A tryptophan on a beta strand was the most distinctive residue of this site on a PadR family transcriptional regulator from Alphaproteobacteria. The binder was a 124-residue nanobody. All structures and binding effects described here were computed, and none was measured.

Target sequence (possibly one domain of the protein): MTRTRVPSPQTKKILSALLDEGDRGDYGYELIRRLGIKSGTLYPILMRLADQGFMEAEWRDPSPPGRPPRQVYRLTARGVELARQNPPELGRNVRASTGPATA

Starting nanobody: QVQLQESGGGLVQAGGSLRLSCAASEHISRVLALGWFRQAPGKEREFVAAINLMGGSTYYADSVKGRFTISRDNAKRTQYLQMSSLKPEDTAVYYCAAGRIFSVNFREERFDYWGQGTQVTVSS

Backbone model:
Amino acid sequence: MTRTRVPSPQTKKILSALLDEGDRGDYGYELIRRLGIKSGTLYPILMRLADQGFMEAEWRDPSPPGRPPRQVYRLTARGVELARQNPPELGRNVRASTGPATA
Amino acid sequence: QVQLQESGGGLVQAGGSLRLSCAASEHISRVLALGWFRQAPGKEREFVAAINLMGGSTYYADSVKGRFTISRDNAKRTQYLQMSSLKPEDTAVYYCAAGRIFSVNFREERFDYWGQGTQVTVSS
């Protein structure tokens, strides 16, 4: 198991957003929109998280038909642990989080 | 329906080289990982190598690092495993695989498409 340095502020925001979505995961375009992070910043972080074993990616089929398929990103069990250990500083607003993914 | 077919296996002397190929019957859209696994007699199938198709990063089992190279020909729907400095312990049936999920946890369950396997035998 590779030890991880303290994540950057932007990485912490991404981890928290993915933690909230649980096993469902989230689209890259939604992460950009919701977090105000540019694609040039988001995707290198996602690739590093994947390479370090904290995140997985999956193609999700379109619904409804006619939309392009999109990649969905979600935390692994190790990623959930990392996210819980490194919450972002959100001030007074604390969203309820889903627990760790079952299994 | 996608089918994978390995080729290039055979008998080779220790220290030798082989190149395995894996062709897909049709273009595989929505694949995020390509990989190779192997199974020696009496052992469980084990991970050998993979490509992360998001960024092209490659991954290798420790036992093959520096000797094996995984690659892909984007135009031919083919992935390759170049094996060099082969050892008798590399003797196994080699399987190519492709999956819709990328994870560095290279378990068999992460791969959706599998070839039938090709035998590699390394003699001393």

Numbering runs sequentially along each chain, without an antibody scheme. The tryptophan, target W59, shared its strand with E56, A57 and E58, and a neighboring helix supplied M47 and D51. The nanobody's CDR1 and CDR3 lay against the strand, while CDR2 reached the helix. Every replacement was made in the nanobody and judged against the working design, the best sequence up to that point.

## S57Y

Predicted affinity decreased with S57Y in CDR2. The serine had only grazed target D51, and the mutant could not be placed reliably. A tyrosine ring may have been too bulky so close to the helix.

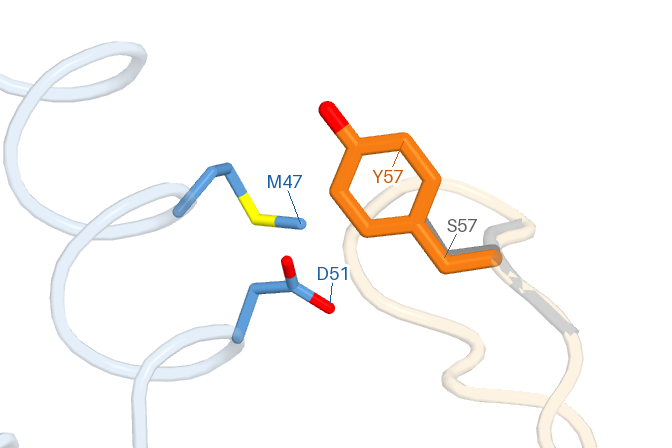
S57Y beside target M47 and D51, with the old side chain gray, the new one orange and target residues blue. The close-ups each come from a single predicted structure, whose polar contacts are dashed; the text follows the consensus of the predictions, so the two can differ.

## V31D

V31D in CDR1 was predicted to destabilize the complex severely. The valine had made light contact with target W59, and no dependable binding mode emerged with aspartate. A carboxylate is costly to strip of water, which probably made it a poor neighbor for the tryptophan.

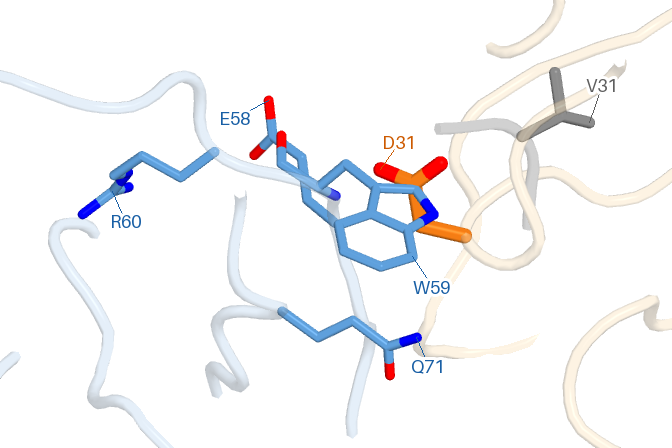
V31D laid onto the earlier design's pose, with target E58, W59, R60 and Q71.

## L32V

With L32V, also in CDR1, predicted affinity fell steeply. The leucine had rested against four target residues, A57, E58, W59 and Q71, whereas the mutant's position was uncertain. Valine is shorter and branches next to the backbone, so it likely could not reach across this patch.

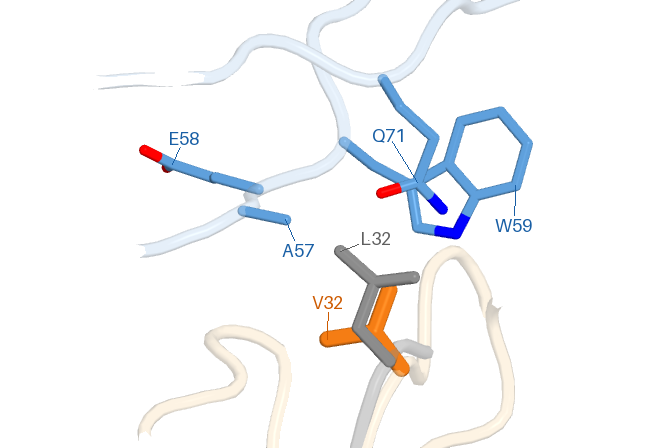
L32V with target A57, E58, W59 and Q71.

## V31I

V31I left predicted affinity essentially unchanged, and the working design kept its valine. Isoleucine brushed target W59 just as lightly. Taken with the aspartate mutant, this suggested that the position suited a nonpolar side chain but gained nothing from one more carbon.

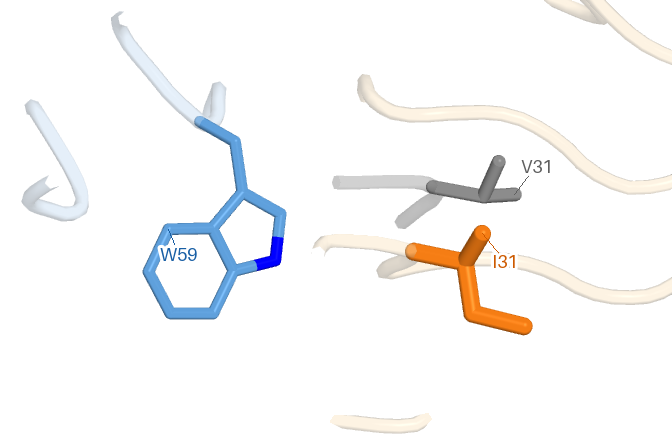
V31I next to target W59.

## R110S

A large decrease in predicted affinity followed R110S in CDR3. The arginine had formed a salt bridge with target E56, while also lying near the like charge of target R74. The mutant gave no trustworthy arrangement. Serine has neither the reach nor the charge for that bridge, which apparently mattered more than any repulsion.

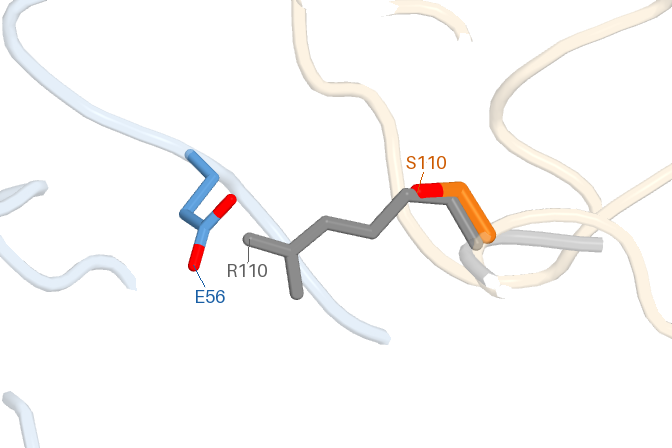
R110S with target E56.

## Y59R

Y59R in CDR2 made predicted affinity fall sharply. The tyrosine had hydrogen-bonded to target D51, and the arginine mutant had no well-defined placement. Arginine can pair with aspartate in principle, but a flexible, charged chain may have been a poor substitute for a flat ring here.

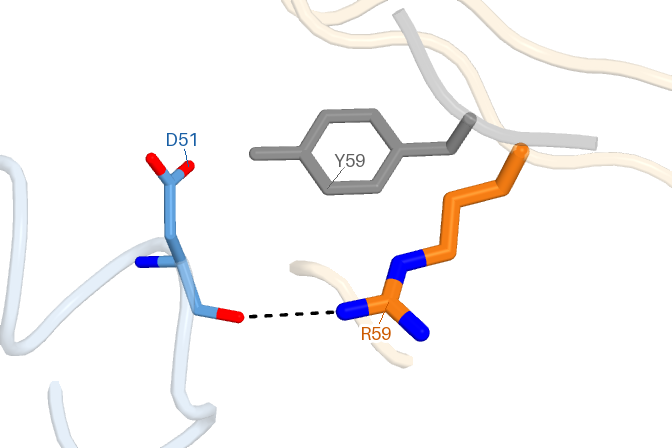
Y59R with target D51.

## Y59F

Predicted affinity increased with Y59F, which became part of the working design. Removing the hydroxyl ended the hydrogen bond to target D51, and the ring packed against that residue instead. Alongside the arginine result, this implied that aromatic packing counted for more at this position than a polar partner for the aspartate.

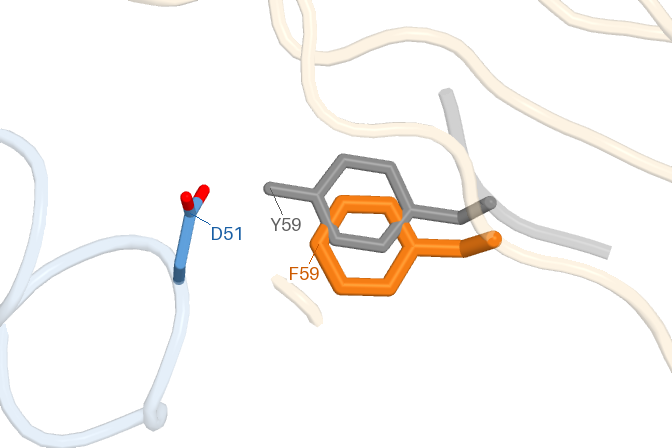
Y59F with target D51.

## L32M

L32M was predicted to stabilize the complex and was carried forward with Y59F. Methionine kept leucine's contacts with target A57, W59 and Q71 but let go of E58. Its long, unbranched chain may have settled into the patch more easily, consistent with the shorter valine's poor showing.

Other contacts shifted too, so the gain may not have been purely local. Nanobody M54 picked up target M55 and Y73, and nanobody I101 picked up target E56. Meanwhile, nanobody R30 and F102 stopped packing against target W59 and A50, respectively, and nanobody R100 lost its salt bridge to target D61.

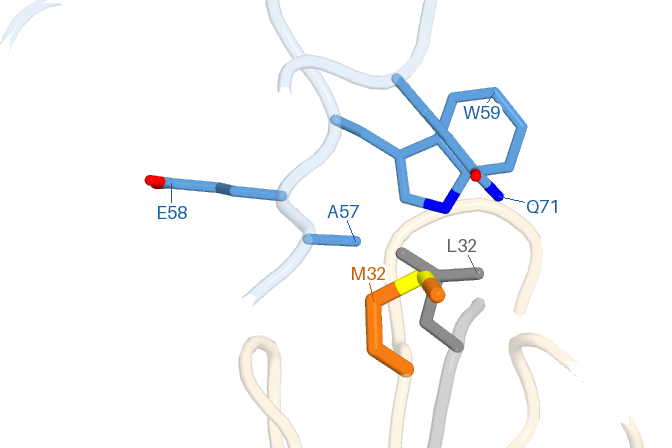
L32M with target A57, E58, W59 and Q71.

## V104H

Predicted affinity dropped heavily when CDR3 took the V104H replacement. The valine had sat against target G53, in the loop after the helix, and the mutant could not be positioned with confidence. Glycine lets a neighbor come right up to the backbone, so the larger, more polar histidine plausibly lacked room.

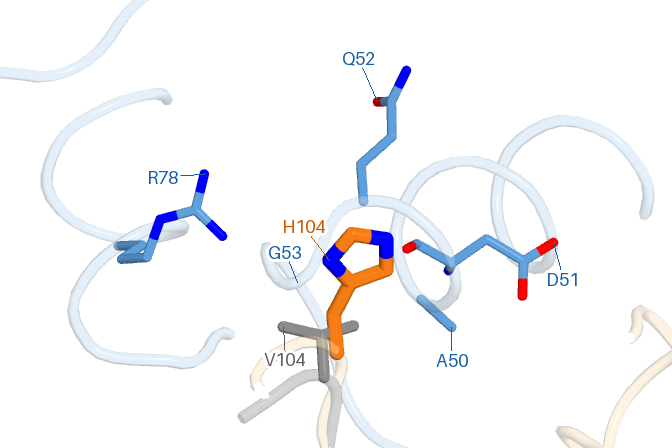
V104H among target A50, D51, Q52, G53 and R78.

## I101P

I101P in CDR3 was predicted to destabilize the complex greatly. Isoleucine had lain against target E56 and E58, and no convincing complex was obtained with proline. Proline offers less side chain for packing and restricts the backbone, which could have distorted the loop where it ran along the target strand.

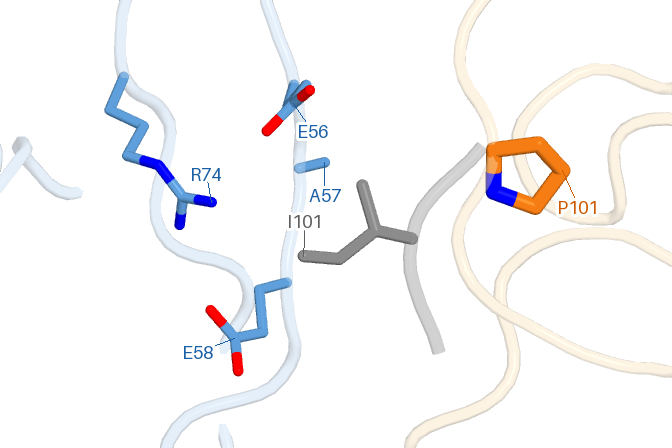
I101P superimposed on the earlier design's pose, with target E56, A57, E58 and R74.

## G55D

For G55D in CDR2, predicted affinity decreased markedly. The glycine had been in marginal contact with target M47, and the mutant's binding mode was unresolved. Any side chain might have crowded the helix or strained the loop, and this one also brought negative charge toward target D51.

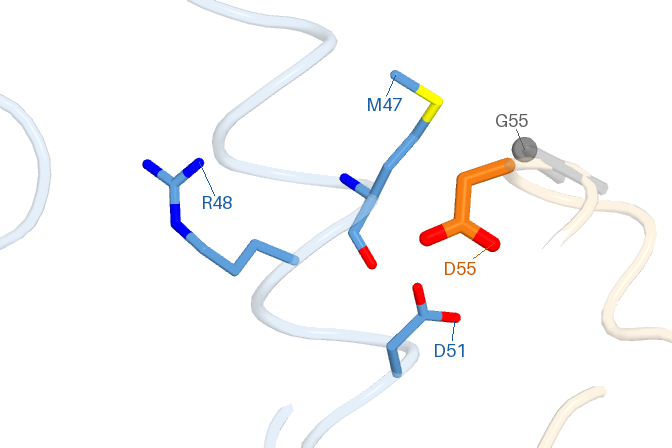
G55D overlaid on the earlier design's pose, with target M47, R48 and D51.

## I101M

I101M brought a large fall in predicted affinity. Methionine still packed against target E58 but no longer against E56. Elsewhere, nanobody R30 regained target W59, and nanobody F102 touched target A50 and made a backbone hydrogen bond with target A57. These contacts hardly explained so large a loss, though both replacements here hinted that isoleucine's branched shape mattered.

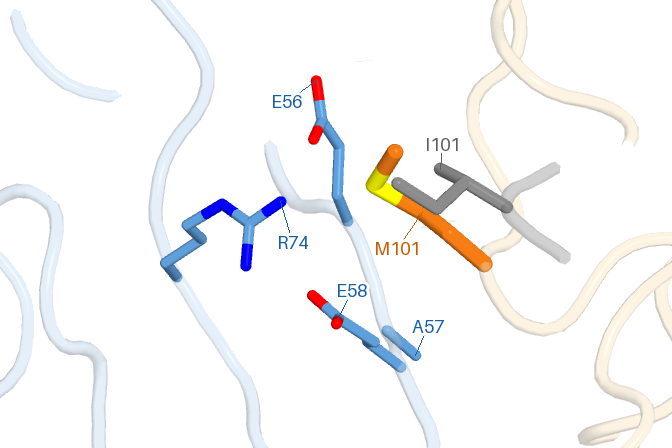
I101M with target E56, A57, E58 and R74.

## G55A

G55A was predicted to destabilize the complex strongly. Where glycine had just skimmed target M47, adding a single methyl group left the complex without a reliable model. Because neutral alanine fared badly as well as aspartate, the likelier cause was tight space or a backbone shape that needed glycine.

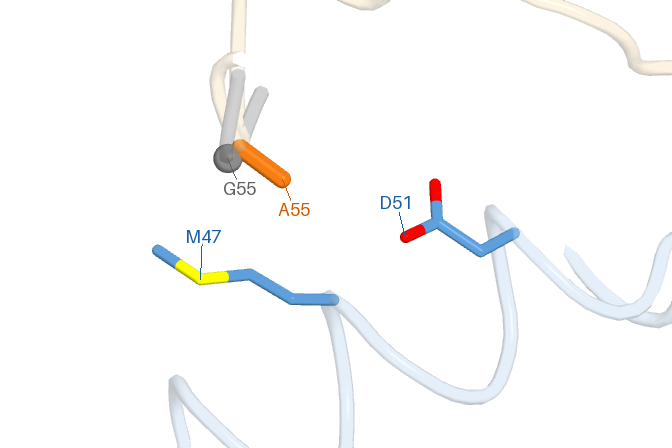
G55A with target M47 and D51.

## R30S

Predicted affinity fell a long way with R30S in CDR1. The arginine had formed a salt bridge with target D61 and packed against target P69, while serine met only target W59. Nanobody R100 recovered its own bridge to D61, and nanobody F102 gained packing with target A50 and a backbone hydrogen bond with target A57. These did not compensate, suggesting that position 30 needed arginine's length, its charge or both.

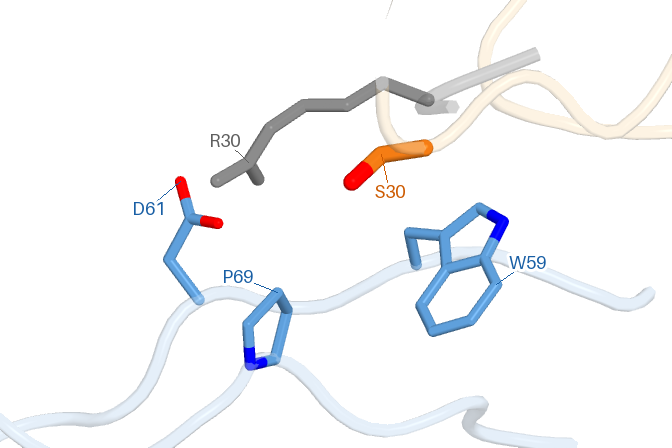
R30S with target W59, D61 and P69.

## S29R

S29R in CDR1 made no appreciable difference to predicted affinity and was not kept. The serine had a backbone-mediated hydrogen bond to target W59, whereas arginine found no lasting partner. Nanobody R30 packed against W59 in the mutant, perhaps offsetting the lost bond.

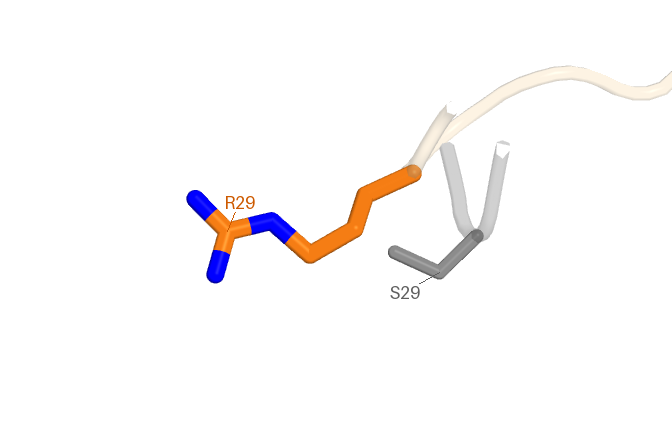
S29R, with no target residue close enough to be drawn.

## M54V

M54V in CDR2 caused a steep decrease in predicted affinity. The methionine had nestled among target L46, M47, M55 and Y73, a hydrophobic cluster spanning helix and strands. With valine, the nanobody's placement became uncertain, probably because the short, branched side chain could not reach into that cluster.

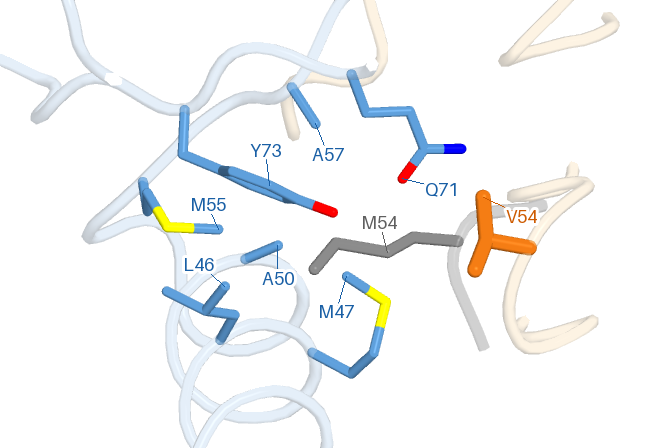
M54V with target L46, M47, A50, M55, A57, Q71 and Y73.

## The final design

The best design was L32M/Y59F. Its predicted affinity was far higher than that of the starting nanobody, although confidence in the modelled interface was only moderate.

Final sequence: QVQLQESGGGLVQAGGSLRLSCAASEHISRVMALGWFRQAPGKEREFVAAINLMGGSTFYADSVKGRFTISRDNAKRTQYLQMSSLKPEDTAVYYCAAGRIFSVNFREERFDYWGQGTQVTVSS

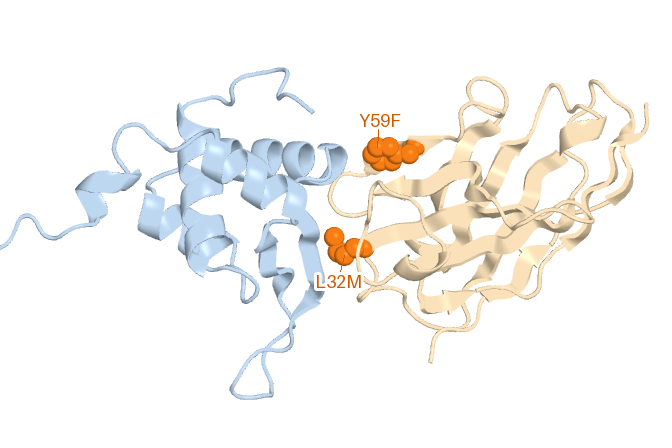
The whole final complex, with the target pale blue, the nanobody pale orange and the changed side chains, M32 and F59, as orange spheres.

## What the predictions favored

The predictions favored long, flexible hydrophobic side chains at two places: nanobody M32 against target A57, W59 and Q71, and nanobody M54 in the cluster around target M47 and Y73. Beside target D51 they favored phenylalanine at nanobody position 59, with nanobody N52 and S57 supplying hydrogen bonds to that aspartate in the final model.

They also favored arginines at nanobody positions 30 and 110, paired with target D61 and E56. Branched nonpolar residues suited nanobody position 101, over target E56 and E58, and position 104, against target G53. Nanobody position 55 did best as glycine, while position 29 tolerated arginine and position 31 tolerated isoleucine.

The nanobody changes to avoid, by these predictions, were shortening the side chains at 30, 32, 54 or 110, adding bulk at 55, 57 or 104, introducing aspartate at 31 or arginine at 59, and exchanging isoleucine 101 for proline or methionine.